# Reshaping a minibinder for an ATP-dependent endonuclease

The starting design is a helical minibinder of 87 residues, modelled with its second and third helices against an ATP-dependent endonuclease from Actinomycetes.

Target sequence, possibly a single domain of the protein: MPLGPHPHVVVLVEGRSDAAALAVLLTARGLDANGRVKLVSMGGVTNVARELRRALSEHPGAAVLGLYDAAEERFVVGALQRAHVLPDGPVDLVAHGFFLCDRDLEDELIRAVGTATVEEALAEMGHLERFRTFQHQPEWRGRPLADQLHRFAGSGSGRKAALAERLAVRLEPGTTPPPLTSLVDRVAAQVARS

Starting binder: MEKPEDRESFEEWFKRALKEIKEFLKELKKKGGVSPEELAFEARFLFNGLYQRYVAANPNVPPPEEFFKFYEKFLKFVKKVLEELFQ

Predicted complex (target, then binder):
Amino acid sequence: MPLGPHPHVVVLVEGRSDAAALAVLLTARGLDANGRVKLVSMGGVTNVARELRRALSEHPGAAVLGLYDAAEERFVVGALQRAHVLPDGPVDLVAHGFFLCDRDLEDELIRAVGTATVEEALAEMGHLERFRTFQHQPEWRGRPLADQLHRFAGSGSGRKAALAERLAVRLEPGTTPPPLTSLVDRVAAQVARS
Amino acid sequence: MEKPEDRESFEEWFKRALKEIKEFLKELKKKGGVSPEELAFEARFLFNGLYQRYVAANPNVPPPEEFFKFYEKFLKFVKKVLEELFQ
């Protein structure tokens, strides 16, 4: 089987917003050039077994890395076990290149850039007035601003991805969420291997 | 003291992986209902999963050129095993 240009790394993420944010960080580090990194949006964590099987079948030898949140952990662990990636016994997802976003990536991004910055991004997107209306709903008024922003961001797939990209552009080196830093550093390490 | 996986060469790992894959193919063939093509796919899937496990435990992974030389050996091995199982 002859090998042409193939990725050295495949990165699996749950959705388009994760992929949008990560793409910004990879571009900033020059890591997405030359086809060495393939970024895969799975379209939901329930597809992780299928997408892992695809990555391992189509890209032999490539490292497979990813992000997940706490609610997704069982799906990721199960898929890695069925693919024979994880050994029997205690699970160490970091050793296998899978990094935890505690709640989810949106929460990590909101906390990293701060609520004022998120509101500025919503204004640029033309959504700030809709957000103000959402804030006044009985279920949501009185809740912390960060929680309101998190919920509002999640209420439309196009909005979620566009916002994630805009927030990622505003990340500073010292404030980048740890799971994103860890993942990007691992991608860099894998790409550096020749 | 270092873990055995940290000291295992890629070549030593490769030999163990081939043994595991042969046993896996024998067991899967016994269960029935699988074509040679399906078994070949499952062999590749298992090999690449085991390789990811090896990489996670070992700092001294082969460069891509070396990996693919052994990958070609693996593909020939699977072909031979399947010819034996379906003779």

Binder helix 2 runs from the target's R53, L56 and S57 across its H84–P87 loop to H96, making hydrogen bonds to the target's backbone along the way. Helix 3 gathers the binder's aromatic F67, F68 and Y71 around target P60.

All structures here are computed rather than measured, as is every verdict on whether a swap strengthens, weakens or maintains binding. Each design is made from, and compared with, the best one so far, called the reference.

## 1. V61W

Q: Binder V61 sits in a loop and touches target R193. What happens when it becomes tryptophan?

A: Predicted binding is about the same, so the starting design remains the reference. W61 makes a backbone hydrogen bond to target R193, and binder F68 picks up target H6. A backbone bond needs no particular side chain, which may be why the large ring offers no advantage.

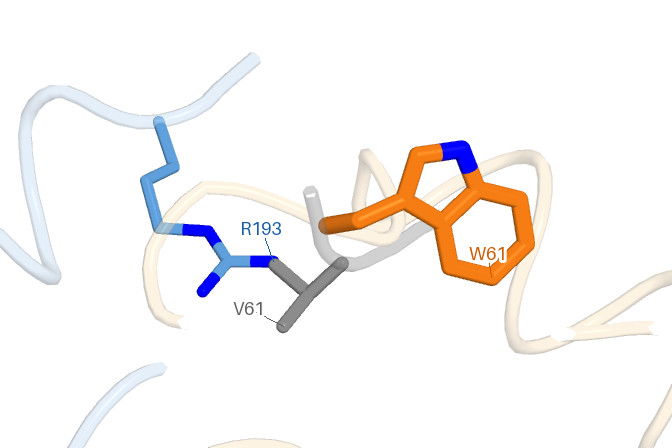
V61W beside target R193, with the old side chain in gray, the new one in orange and the target in blue. In every panel, a dashed line is a polar contact in that particular model; the description keeps to bonds found in a majority of the models.

## 2. A56E

Q: On helix 2, binder A56 rests against target H96. How does glutamate fare there?

A: Predicted binding is weaker. The variant cannot be placed reliably on the target, so its contacts are unknown. A long, charged side chain may be hard to accommodate where a methyl group sat.

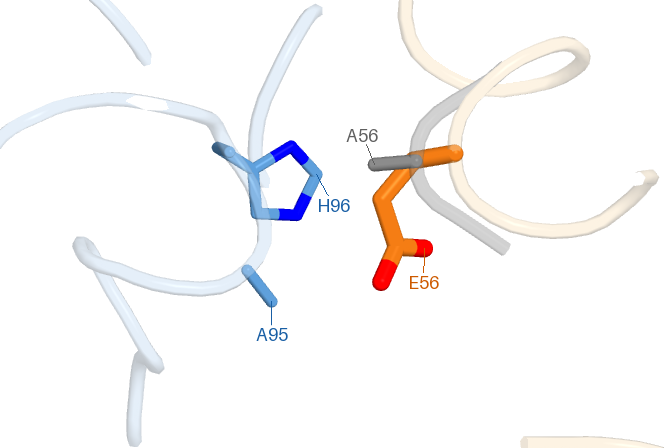
A56E with target A95 and H96.

## 3. F68W

Q: Binder F68, on helix 3, lies against target L3 and P60. What does a larger aromatic side chain do?

A: It makes predicted binding stronger, and F68W joins the reference. W68 keeps target P60 and trades L3 for P2 and H6. The broader indole probably covers more of the surface between the target's N-terminal stretch and P60, and proline rings are good partners for aromatic faces.

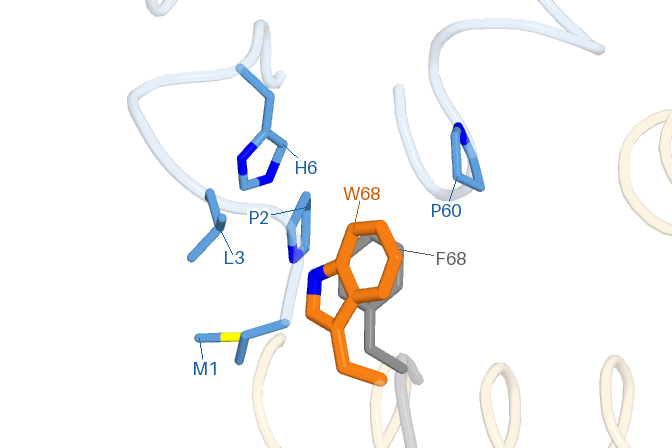
F68W among target M1, P2, L3, H6 and P60.

## 4. F45D

Q: From helix 2, binder F45 contacts target R53, L56 and A83. What if aspartate takes its place?

A: Predicted binding is far weaker, and no dependable bound arrangement emerges. Although aspartate could in principle pair with the target's arginine, leucine, alanine and the arginine's carbon chain offer a greasy surface. Burying a charge there is probably costly.

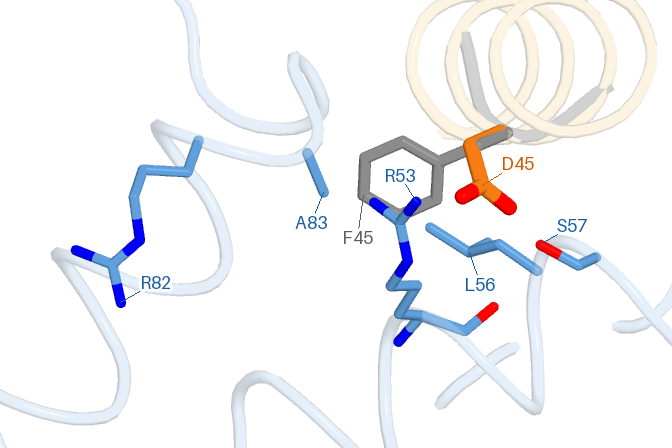
F45D laid onto the earlier design's pose, near target R53, L56, S57, R82 and A83.

## 5. R53Y

Q: The binder's own R53, on helix 2, hydrogen-bonds to the backbone of target H84, V85 and L86 and leans on V85 and P87. How does tyrosine compare?

A: The swap weakens predicted binding. Y53 still touches target V85 and P87 and reaches H96, but the hydrogen bonds are gone. Ring contact apparently cannot replace arginine's ability to donate bonds to a run of backbone carbonyls.

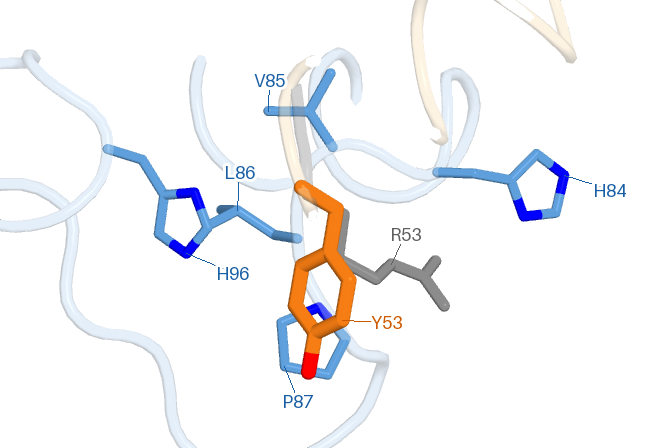
Binder swap R53Y beside target H84, V85, L86, P87 and H96.

## 6. A56Y

Q: What comes of putting tyrosine at binder A56, the small residue touching target H96?

A: Weaker predicted binding. Y56 contacts target A95 as well as H96, but binder R53 loses its hydrogen bond to the backbone of target V85. Taken with A56E, this suggests that bulk here disturbs the surrounding fit, even when it adds contact of its own.

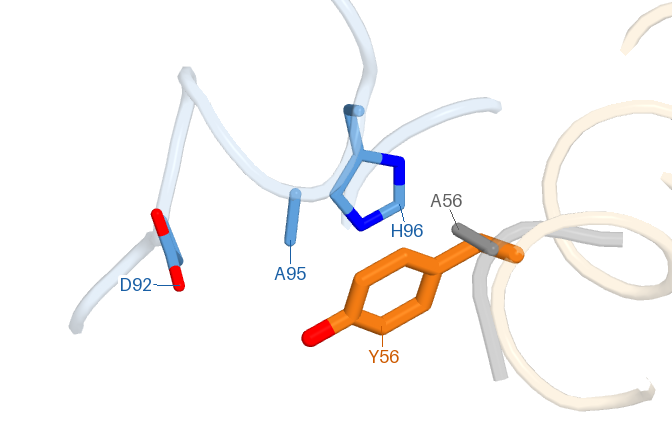
A56Y with target D92, A95 and H96.

## 7. F41L

Q: Binder F41, on helix 2, covers target R53 and S57. What changes with leucine?

A: Predicted binding is essentially unchanged, and the reference keeps F41. The smaller leucine only grazes the same target residues, so the ring's contact there seems to contribute little.

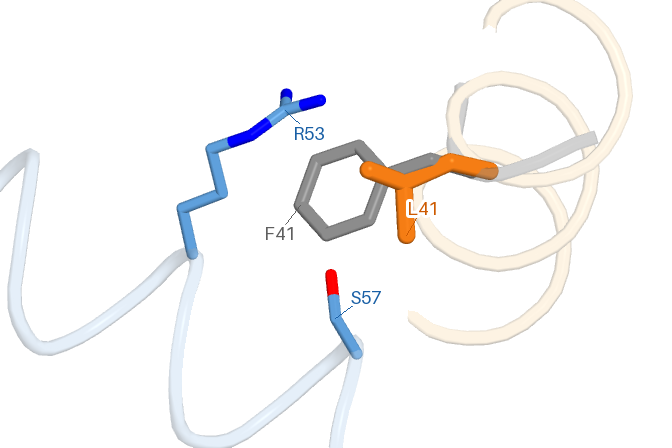
F41L next to target R53 and S57.

## 8. F45H

Q: How does histidine do in place of binder F45, which meets target R53, L56 and A83?

A: This design has far weaker predicted binding, and its position on the target is uncertain. Histidine retains a ring but is much more polar. As with aspartate, the likely problem is the loss of hydrophobic character.

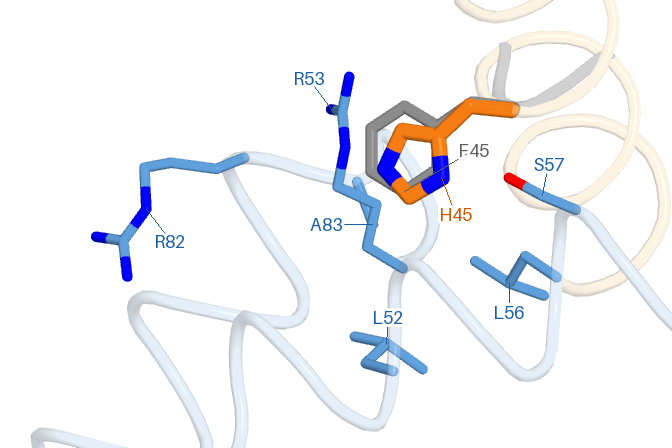
F45H overlaid on the earlier design's pose, with target L52, R53, L56, S57, R82 and A83.

## 9. G49Y

Q: Binder G49, in helix 2, makes only faint contact with target L56, A83, H84 and V85. What follows from giving it a tyrosine side chain?

A: Predicted binding becomes far weaker, with no trustworthy model of the complex. Glycine probably lets the helix lie close to the target, leaving no room for a ring. Light contact need not mean there is a cavity to fill.

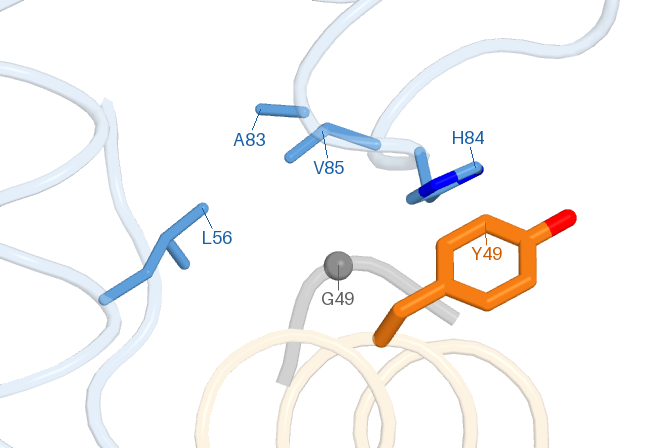
G49Y amid target L56, A83, H84 and V85.

## 10. E42Q/Q52R

Q: On helix 2, binder E42 forms a salt bridge with target R53, while binder Q52 touches target L56 and V85 and hydrogen-bonds to the backbone of A62. What does E42Q/Q52R do?

A: Together the swaps leave predicted binding far weaker and the binder's placement unresolved. Q42 lacks the charge for a salt bridge, and R52 may be too long for its site. Neither is tested alone, so the loss cannot be assigned to one.

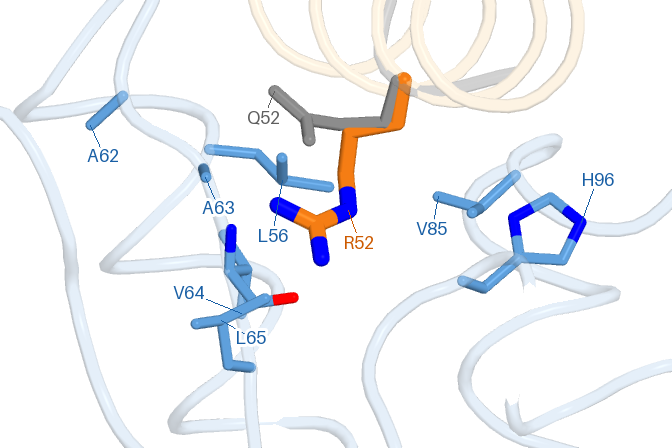
Q52R laid onto the earlier design's pose, with nearby target residues including L56, A62, V64 and V85.

## 11. N48R/A56Y

Q: Binder N48, on helix 2, hydrogen-bonds to the backbone of target L56 and touches L56 and P60; binder A56 meets target H96. How does N48R/A56Y turn out?

A: Predicted binding is far weaker, and the new contacts cannot be read with confidence. A56Y alone costs less, which suggests that N48R adds harm, perhaps because arginine overshoots the backbone that asparagine reaches neatly.

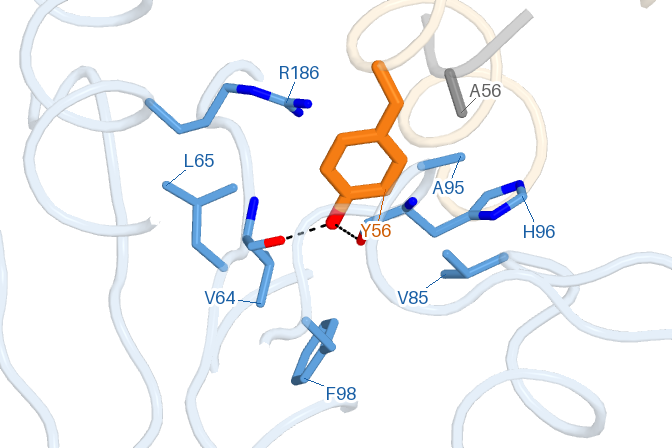
The A56Y swap of this pair, with target residues including V85, A95, H96 and F98.

## 12. F41L/F67Q

Q: Binder F41 lies over target R53 and S57, and binder F67, on helix 3, over target P60 and G61. What is the effect of F41L/F67Q?

A: The pair gives far weaker predicted binding and no settled docking geometry. Since F41L alone is neutral, suspicion falls on F67Q, although the swaps could interact. Flexible, polar glutamine is probably a poor cover for the target's proline–glycine stretch.

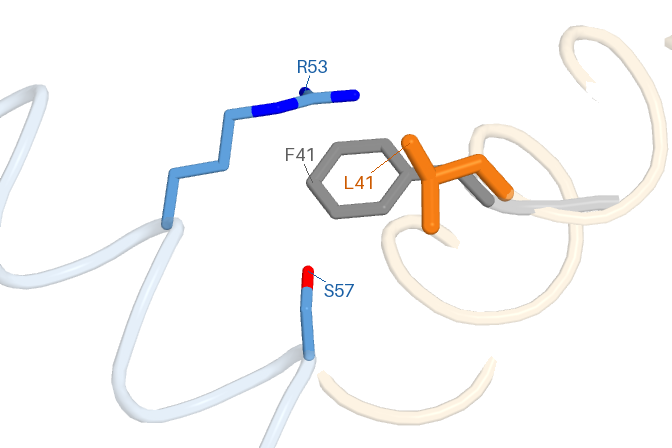
The F41L swap of this pair, beside target R53 and S57.

## 13. V61T

Q: Binder loop residue V61 rests on target R193. What about threonine, similar in shape but carrying a hydroxyl?

A: Predicted binding holds steady, and the swap is not kept. T61 hydrogen-bonds to target R193. If this spot is exposed, competition from water could leave that bond worth little more than valine's contact.

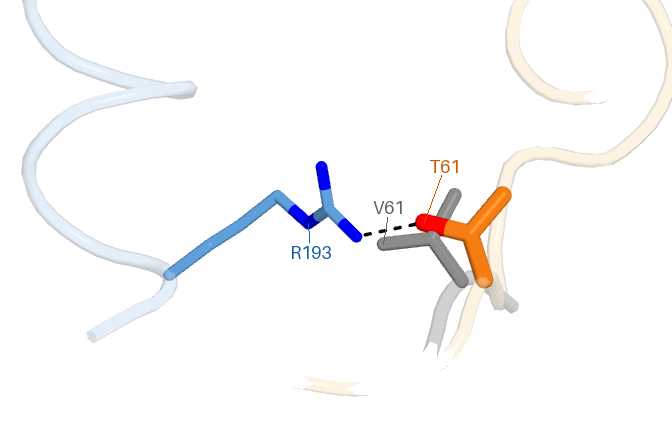
V61T with target R193.

## 14. R53I

Q: Binder R53 bonds to the backbone of target H84, V85 and L86 and lies along V85 and P87. How does isoleucine behave there?

A: Far weaker predicted binding results, without a reliable picture of the complex. Isoleucine's side chain cannot donate hydrogen bonds, and it lacks the reach of tyrosine, which may explain why it costs more than R53Y.

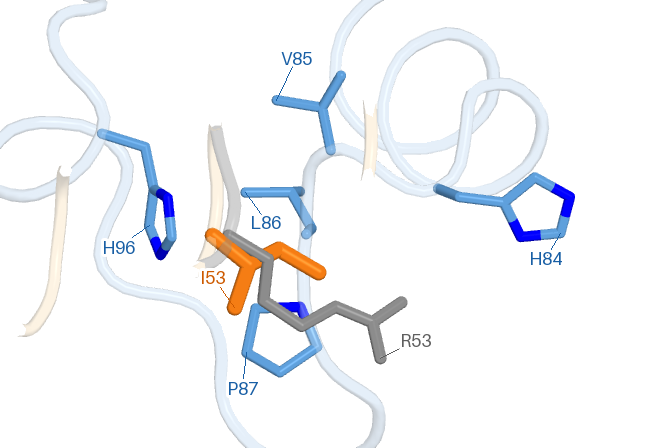
Binder swap R53I near target H84, V85, L86, P87 and H96.

## 15. F45I

Q: What happens when binder F45, against target R53, L56 and A83, becomes isoleucine?

A: Predicted binding is stronger, so the reference now carries F45I/F68W. I45 keeps those target partners and adds S57. Binder N48 gains a hydrogen bond to the backbone of target G61, while binder Q52 loses contact with target L56, and binder R53 loses its packing against target V85.

Alongside aspartate and histidine, this suggests that the position needs a hydrophobic side chain but not a ring. The more compact isoleucine may let the helix settle differently.

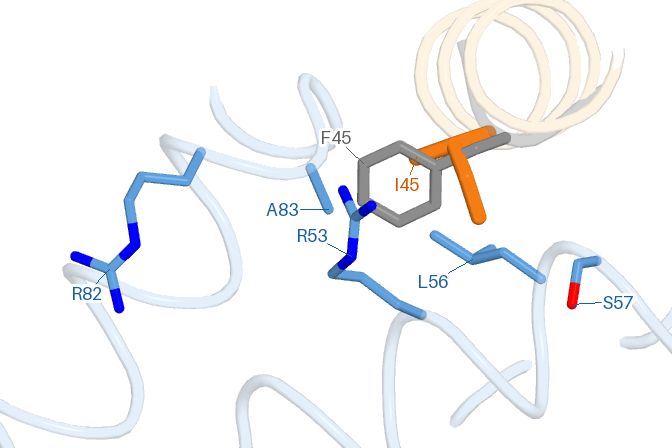
F45I among target R53, L56, S57, R82 and A83.

## 16. P64F

Q: Binder P64, on helix 3, touches target S194. What does phenylalanine bring?

A: There is no appreciable change in predicted binding, and P64 stays. F64 contacts target H6, H8 and G61 instead. The contacts alone do not explain why this exchange comes out even.

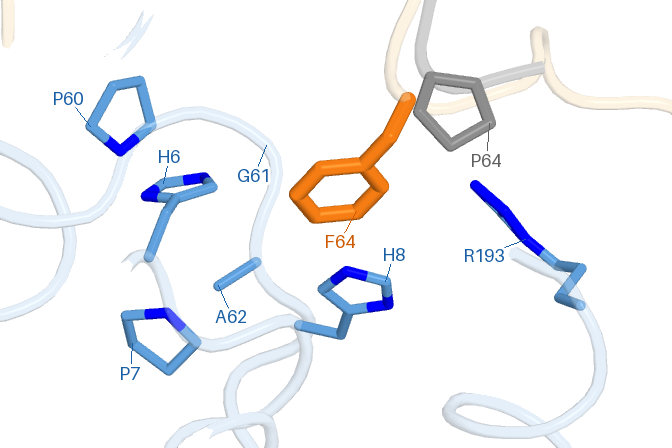
P64F with surrounding target residues, including H6, H8, G61 and R193.

## 17. R44I/Q52N

Q: On helix 2, binder R44 just brushes target S57, while binder Q52 hydrogen-bonds to the backbone of target A62 and touches V85. How does R44I/Q52N fare?

A: The pair strengthens predicted binding, and both swaps enter the reference. I44 sits against target S57. N52 keeps target A62 and V85 and adds a bond to the backbone of V64, while binder N58 gains a backbone hydrogen bond to target R193.

The shorter amide may fit the backbone better, and isoleucine may pack more snugly than arginine, but neither swap is isolated to earn the credit.

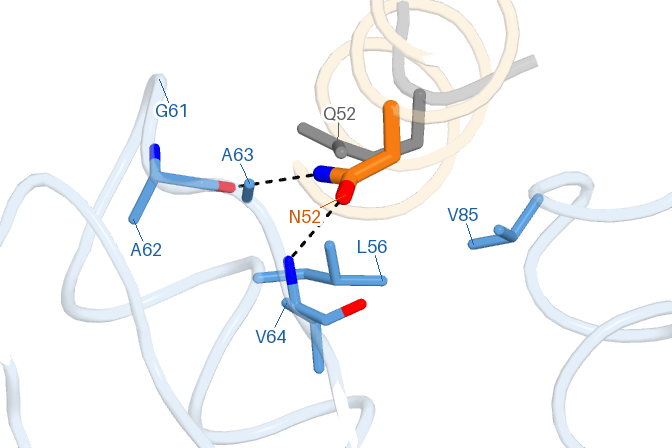
Q52N with target L56, G61, A62, A63, V64 and V85.

## 18. V61T

Q: In the updated reference, binder V61 still touches target R193. What does threonine do in this setting?

A: Once again predicted binding is about the same, and V61 is retained. T61 makes a backbone hydrogen bond to target R193, which binder P63 now also touches. The loop seems able to meet this arginine in several roughly equivalent ways.

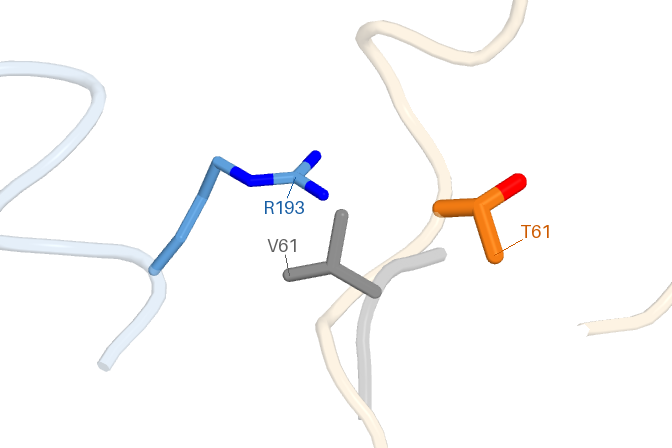
V61T beside target R193, with the old binder laid onto the new pose.

## The resulting binder

The best overall is design 17, which carries R44I/F45I/Q52N/F68W. Its predicted binding is far stronger than the starting design's, and its interface is modelled with confidence.

Final binder: MEKPEDRESFEEWFKRALKEIKEFLKELKKKGGVSPEELAFEAIILFNGLYNRYVAANPNVPPPEEFWKFYEKFLKFVKKVLEELFQ

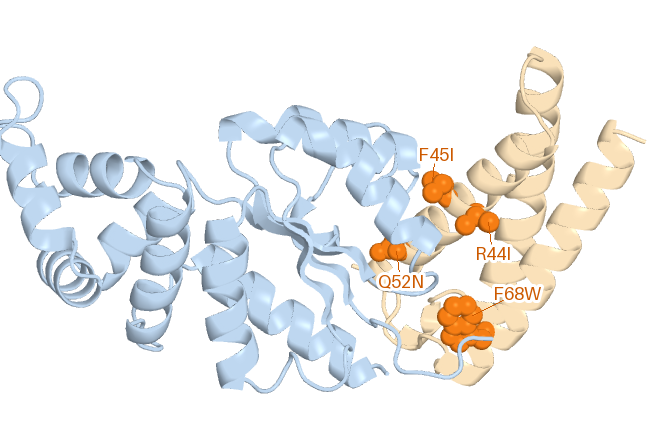
The whole final complex, with the target in pale blue, the binder in pale orange and side chains that differ from the start as orange spheres.

## What this target wants

The predictions favor a helix 2 that combines hydrophobic contact with hydrogen bonds to the target's backbone. Binder position 45 needs a nonpolar side chain against target L56 and A83, with isoleucine the best of those tried. Position 53 needs arginine for the backbone of target H84 and L86. Asparagines at binder 48 and 52 engage the backbone of target L56, G61, A62 and V64. These, binder I44 and the salt bridge from binder E42 belong to the favored design, though all are tested only in paired swaps.

On helix 3, the predictions favor aromatic cover around target P60: tryptophan at binder 68 and probably phenylalanine at 67. Binder positions 41, 61 and 64 tolerate the single swaps tried, without gain.

The changes to avoid in the binder are polarity at 45, bulk at G49 or A56, and loss of the arginine at 53. With less certainty, the predictions also argue against arginine at 48 or 52 and a polar residue at 67.